The binder covers a largely polar surface of a bacterial DUF4365 domain-containing protein, made up of several helical segments, a strand region and the loops around them. Arginines are plentiful there, interspersed with acidic residues and a few hydrophobic side chains.

Target sequence: MGTLNEGSLHAALKEHYAQPGDDFEVPLDGFVIDIMRDRSGPAELLIEIQTSSFASMGSKLDRVLESHRVLLVHPIAVITVLERDGKRRKSPKRGSLLSIFDELVSMPTLLDHPNLTLDVVLVNATKRQEHDAKVRRGRGGWRTVDRRLDDIVETRRFGGVDDLASLLPAKLPAQFTTKDLADAMACRRDVAQQIAYCFRAAAIFDQIDRTRAGIIYRRTD

Starting minibinder, 67 residues: MRRRYYFDLEDLRRKVEGMSPEEAKRYLEAILFMLNEQAGEDVYYEADIEQEGDEISFEIRERRRRR

Predicted starting complex, target first:
């Protein structure tokens, strides 16, 4: 389990997803679920707002998925504003939909679960930061004390591996490297490496050769 | 023939900084596994992961395979 965080971003997304009649903060098998919809009914749905890394979920998700349908909601900030001592500046870091693969590296077969649906929510967010002497070295002594939702840019829903595979461009060579994939998807090669790893694990790609230059892939479909 | 690293160590450090020691170890193990699954035939990757209290420090090294 990672840290349960009721920061402003988490609360805003929880409010965004809430509907009349929902139960909130429901204890379940030693976990606390953000939203439970249609409890005990045929359309029961658990909604989990995961603003931290997927690595933090540990075994929680696997246990819940055994018996419950889950909508997992994860925000990715496209534009991040840093706010320090009342001064604001735009972070040079930009996220995109493909940033979800950095999380999927920890759980590359997540979308094989029949009970799992994933919403990737592209947002603009503000990180409020304060000086803190206990901050790890290399950070200049600034700690993020809150993230708030500035805007929802787009929501993309993945109900299974086919939805994830739809991110692939219409045309890839029959055999390709991560360089070819990066070019085709207009992303950095480290992102393409994440994509290829996750798609091989999900059986969307086959590894057909290993060379000094890297792995050669093929689509299975 | 130049080697090309397909990860940014500083980005990994930033990612890990927000994690508990247990989640950081899980994340780094996943990253290390990916790097080795994706490595070419001449290299592999090792990680040194140290925990001091609630903090994780780590290094990732590219190594040559013996052939």
């Amino acid at each position: 389990m990672g840290t349960l965080n009721e920061g402003s971003l988490h609360a805003a997304l929880k409010e965004h997803y809430a509907q009349p009649g929902d139960d909130f903060e429901v204890p379940l098998d030693g976990f606390v679920i953000d939203i439970m919809r249609d409890r005990s009914g045929p359309a029961e749905l658990l909604i989990e707002i995961q603003t931290s890394s997927f690595a933090s979920m540990g075994s929680k998700l696997d246990r819940v998925l055994e018996s419950h349908r889950v909508l997992l909601v994860h925000p990715i900030a496209v534009i991040t504003v840093l706010e320090r001592d009342g001064k604001r500046r735009k972070s040079p870091k930009r996220g995109s939909l493909l940033s979800i693969f950095d999380e999927l590296v920890s759980m590359p077969t997540l979308l094989d679960h029949p009970n799992l649906t994933l919403d990737v929510v592209l947002v603009n967010a503000t990180k409020r930061q304060e000086h803190d002497a206990k901050v790890r070295r290399g950070r200049g002594g600034w700690r993020t004390v809150d993230r708030r939702l500035d805007d929802i840019v787009e929501t993309r829903r993945f109900g299974g591996v086919d939805d994830l595979a739809s991110l692939l461009p219409a045309k890839l060579p029959a055999q390709f490297t991560t360089k070819d994939l990066a070019d085709a998807m207009a992303c950095r090669r480290d992102v393409a490496q994440q994509i290829a790893y996750c798609f091989r694990a999900a059986a969307i790609f086959d590894q057909i050769d290993r060379t000094r230059a890297g792995i050669i892939y093929r689509r299975t479909d | 023939m130049r080697r090309r690293y397909y990860f940014d160590l500083e980005d990994l450090r930033r990612k890990v900084e927000g994690m508990s020691p247990e989640e950081a170890k899980r994340y780094l193990e996943a990253i290390l596994f990916m790097l080795n699954e994706q490595a070419g035939e001449d290299v592999y990757y090792e990680a040194d992961i140290e925990q001091e209290g609630d903090e994780i420090s780590f290094e990732i090294r590219e190594r040559r395979r013996r052939r």

Every structure and outcome here is a computed prediction, and none rests on a binding measurement.

In the starting design, the binder's first helix offers charged side chains to target K93, D102, E103 and R139. Its second helix runs from target A55 and S56 past V105 to Q193 and Y197, and the following loop lies along target R210, T211 and R212.

## Variant 1: E37S

E37S, in the binder's second helix, is expected to enhance affinity over the starting design. The glutamate rests against target Y197 and forms a salt bridge with R200. Serine gives up both but keeps the backbone hydrogen bond to target R210. Lost contacts do not explain a gain, though a smaller, neutral side chain may be easier to accommodate here. This variant becomes the current lead.

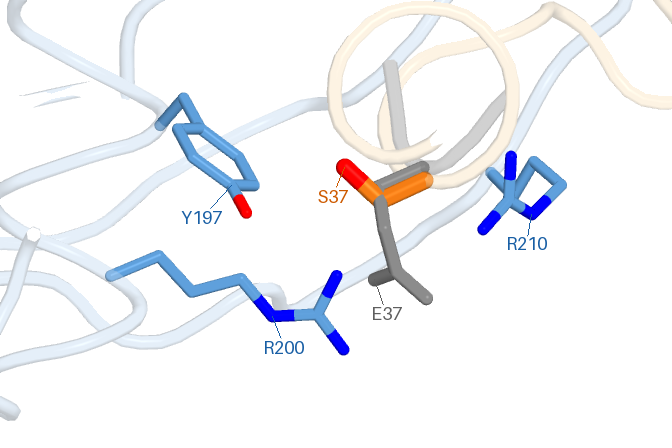
E37S near target Y197, R200 and R210, with the old side chain in gray, the new one in orange and target residues in blue. Only one of the repeated predictions is pictured each time, with dashes for its possible hydrogen bonds; the text follows the consensus of the predictions, so the two can differ.

## Variant 2: Y6L

Y6L, in the binder's N-terminal loop, leaves predicted affinity about the same. Tyrosine contacts target R189 and D190 and makes a backbone hydrogen bond to Q193, while leucine lies against R189 and Q193. The aromatic ring appears dispensable, and the current lead stands.

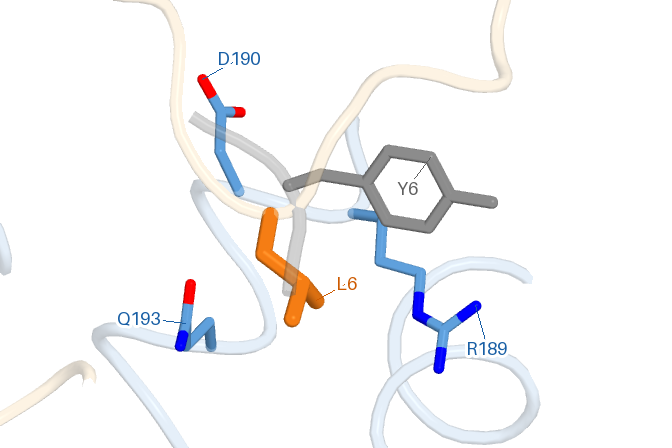
Y6L beside target R189, D190 and Q193.

## Variant 3: R2E, D11W, E55W

With R2E, D11W and E55W, the design is expected to be a weaker binder. Binder E2 gains a salt bridge to target R189, but W11 trades the aspartate's bridges to target K93 and R188 for contact with D102. Binder W55 meets target R137, where the glutamate only grazed K134. Binder K15 also loses its bridge to target D102. Disrupted charge pairing along the first helix is a plausible cause, although no substitution is isolated. None is kept.

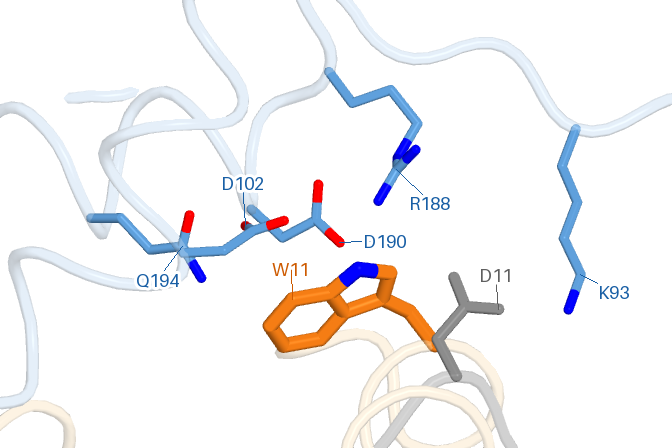
D11W among target K93, D102, R188, D190 and Q194.

## Variant 4: E17D

No appreciable change in affinity is expected from E17D, in the first helix. The shorter acid loses the salt bridge to target R139, while binder S37 gains a backbone hydrogen bond to target R200. The bridge may contribute little, or its loss may be offset. The current lead keeps E17.

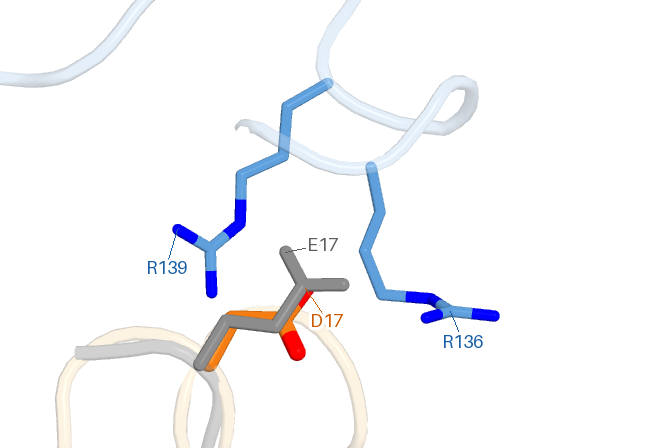
E17D with target R136 and R139.

## Variant 5: E17D, F33A, E41I

Combining E17D, F33A and E41I is expected to leave affinity much as it is. This time binder D17 does pair with target R139. Binder A33 only brushes target Y197, against which the phenylalanine rested. Binder I41 loses contact with target R210 but stays against T211 and R212, preserving the main-chain hydrogen bond with T211, a bond that needs no particular side chain. The substitutions are not carried forward.

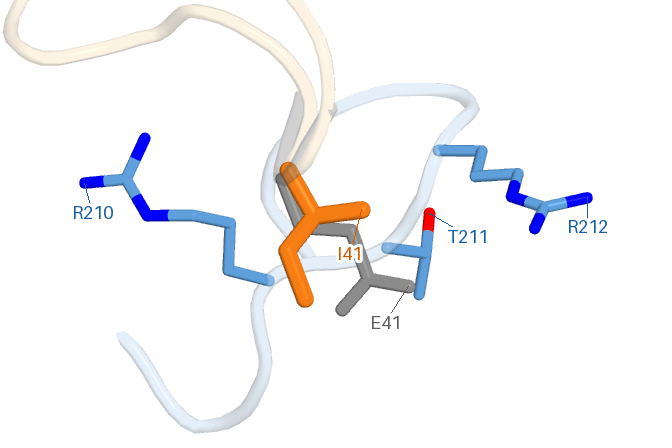
E41I alongside target R210, T211 and R212.

## Variant 6: Y5S, F33I, M34E

Y5S, F33I and M34E together are expected to reduce affinity sharply. The variant cannot be placed reliably on the target, so its contacts are unknown. In the current lead, Y5 touches target Q193, F33 meets target Y197, and M34 sits among target V105, Q194 and Y197. Putting a charge in the methionine's partly hydrophobic surroundings could be costly, but the other substitutions may share the blame. All are dropped.

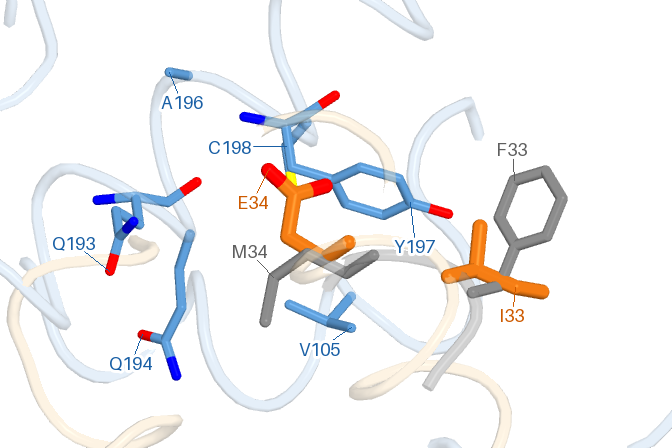
M34E and F33I laid onto the earlier design's pose, with target V105, Q193, Q194, A196, Y197 and C198.

## Variant 7: R2W, R3E, E23H

The variant carrying R2W, R3E and E23H is expected to be a weaker binder. Binder W2 reaches target R189, which E3 only skims. Binder H23 leaves the glutamate's partner, target S56, for A55, G58, S106 and M107. The whole binder shifts, losing the hydrogen bonds from its Q38 to target Y217 and from its E41 backbone to target T211. That displacement may outweigh the new contacts, and the current lead stays.

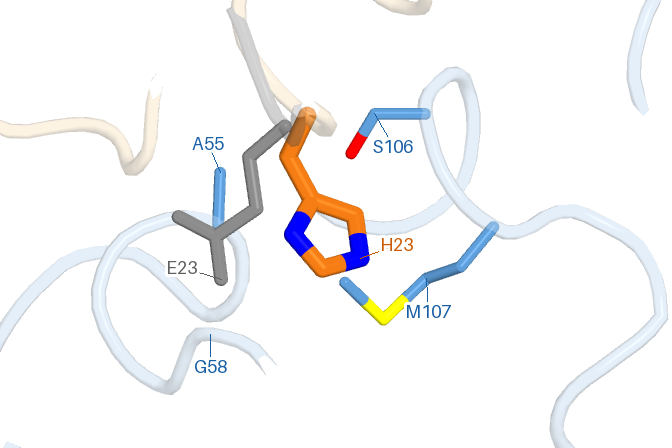
E23H near target A55, G58, S106 and M107, with the old binder laid onto the new pose.

## Variant 8: E17D, R26Y, A39I

For E17D, R26Y and A39I, a large reduction in affinity is expected. Binder D17 lets go of target R139. Binder Y26 keeps contact with target A55 and adds a hydrogen bond to the S106 backbone. Binder I39 retains its backbone bond to target R210, yet nearby E41 loses its hold on target R210 and T211. Since E17D alone is neutral, suspicion falls on the bulkier newcomers, perhaps through distortion of the loop. The variant is set aside.

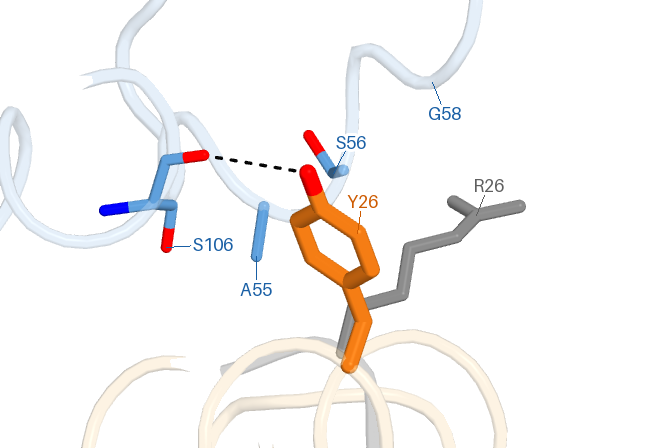
R26Y with target A55, S56, G58 and S106.

## Variant 9: Y6N

Y6N is expected to bind about as well as the current lead. Like leucine, asparagine contacts target R189 and Q193, without the tyrosine's D190 contact or backbone hydrogen bond. The position seems to tolerate both polar and nonpolar side chains. The substitution is not adopted from this variant.

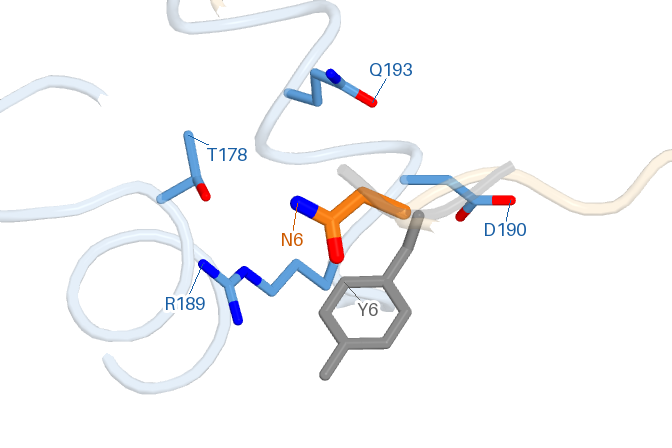
Y6N near target T178, R189, D190 and Q193.

## Variant 10: I56V

I56V, in the binder's second strand, has no clear effect on predicted affinity. Neither side chain makes lasting contact with the target, which fits the outcome. The current lead is unchanged.

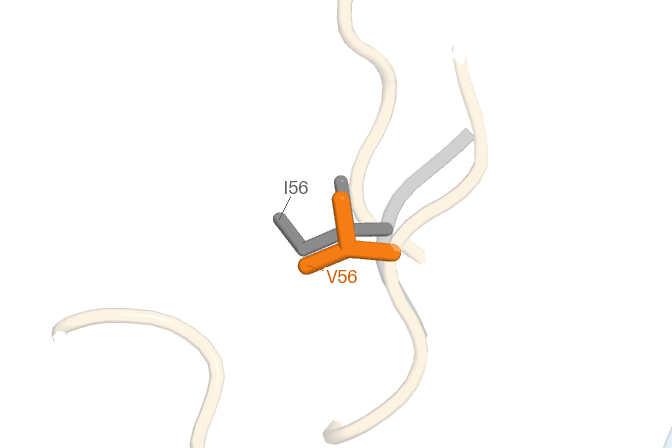
I56V, with no target residue close enough to draw.

## Variant 11: Y6N, E23A, F33D

Y6N, E23A and F33D give what is expected to be a stronger binder. Binder N6 touches target Q193 and leaves R189 and D190. Binder A23 adds target A55 to the existing S56 contact, and D33 stays against target Y197 while gaining a hydrogen bond that phenylalanine cannot make. Elsewhere, binder E55 forms a salt bridge with target R136, while binder A30 and M34 lose contact with target V105.

Y6N is neutral alone, so the small residue at 23 or the hydrogen-bond acceptor at 33 seems the likelier source, but their effects cannot be separated. This variant becomes the current lead, carrying all three substitutions along with E37S.

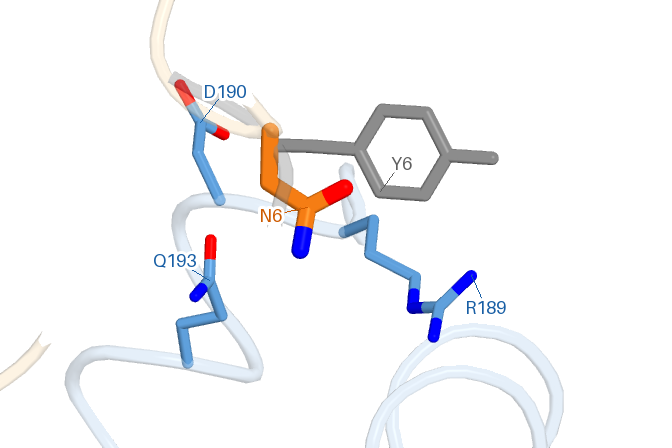
Y6N beside target R189, D190 and Q193.

## Variant 12: E17D

On the new lead, E17D is again expected to make little difference to affinity. Aspartate keeps the salt bridge to target R139 but lacks the glutamate's close packing. Either acid appears adequate, and E17 is retained.

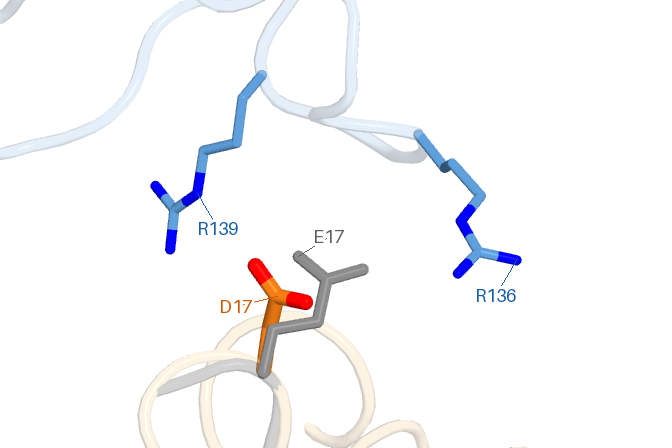
E17D near target R136 and R139.

## Variant 13: I56V

Predicted affinity holds steady when I56V is applied to the current lead. The position still has no persistent partner on the target. Its binder neighbour E55 loses the salt bridge to target R136, suggesting that this bridge matters little. I56 stays.

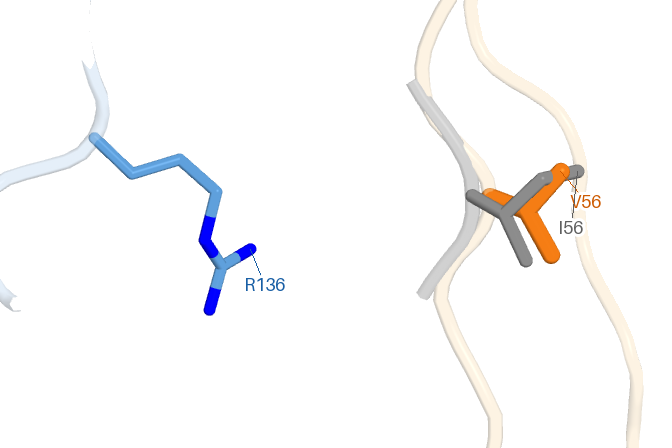
I56V with target R136.

## Variant 14: V16I

V16I, in the first helix, is expected neither to enhance nor to reduce affinity. Neither valine nor isoleucine engages the target steadily, and the bridge from binder E55 to target R136 again disappears without evident cost. The substitution is not kept.

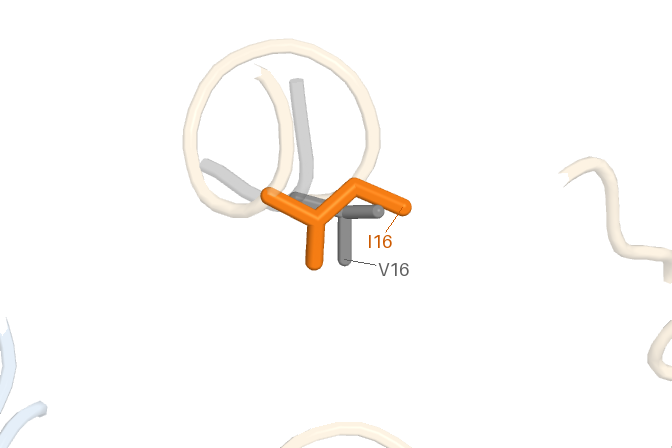
V16I, with no target residue within drawing distance.

## Variant 15: L9E

L9E is expected to yield a binder of similar strength. The added charge in the first helix finds no stable target partner, and the leucine has none either. Binder N6 picks up contact with target D190, while binder E55 parts from target R136. The current lead stands.

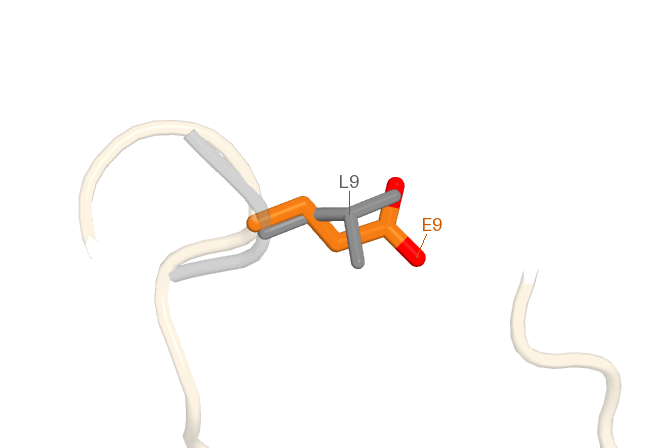
L9E, with no target residue near enough to show.

## Variant 16: F7L, R26K, E55Y

F7L, R26K and E55Y leave expected affinity essentially unchanged. Binder L7 settles against target D190, which the phenylalanine only grazed. Binder K26 stays beside target A55 but lacks the arginine's hydrogen bond to its backbone. Binder Y55 gives up target R136 for a glancing contact with R137. Small gains and losses may cancel, and none of these substitutions is carried forward.

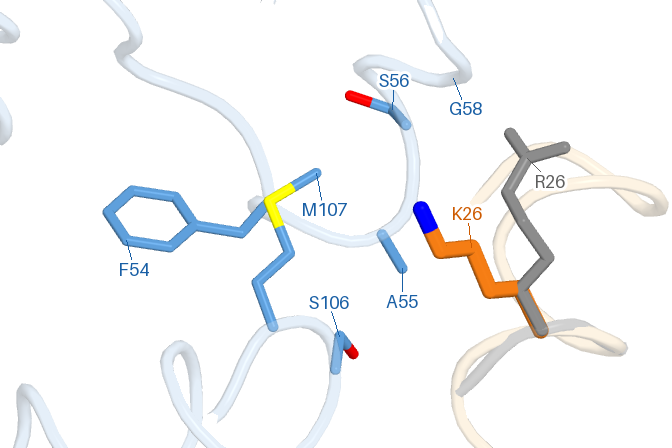
R26K among target F54, A55, S56, G58, S106 and M107.

## The resulting design

The best design overall is variant 11, which differs from the start by Y6N, E23A, F33D and E37S. It is expected to be a much stronger binder than the starting design.

Final sequence: MRRRYNFDLEDLRRKVEGMSPEAAKRYLEAILDMLNSQAGEDVYYEADIEQEGDEISFEIRERRRRR

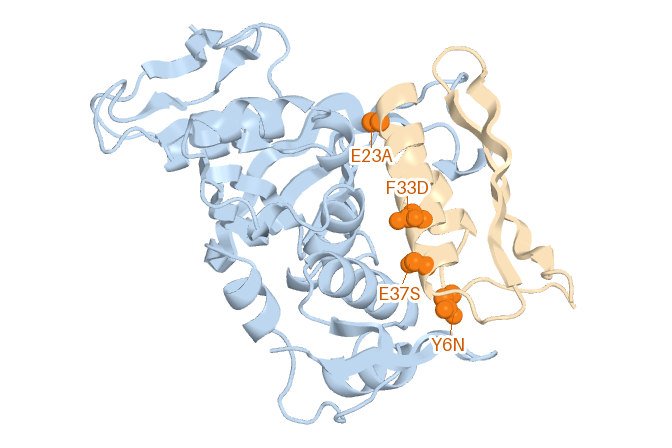
The final complex, with the target in pale blue, the binder in pale orange and the side chains that differ from the start as orange spheres.

## What this target wants from a binder

The binder's second helix carries much of the interface. There the predictions favor serine over glutamate at 37, the only gain traced to a single substitution. They also favor a small residue at 23 and an aspartate at 33 facing target Y197, as a set with N6. The best design retains binder Y27 against target D102 and V105, an uncharged M34 against target Q193, Q194 and Y197, and Q38 hydrogen-bonded to target Q193.

On either side, the predictions favor keeping the loop's backbone bonds, from binder A39 to target R210 and binder E41 to target T211, and the first helix's complementary charges, acidic D11 and basic K15. Binder positions 6, 9, 16, 17 and 56 tolerate the single substitutions tried.

Changes to avoid include a charge at 34, bulky replacements at 11, 23, 26 or 39, and anything that pulls the loop from target T211. Each warning is an inference from variants with several substitutions.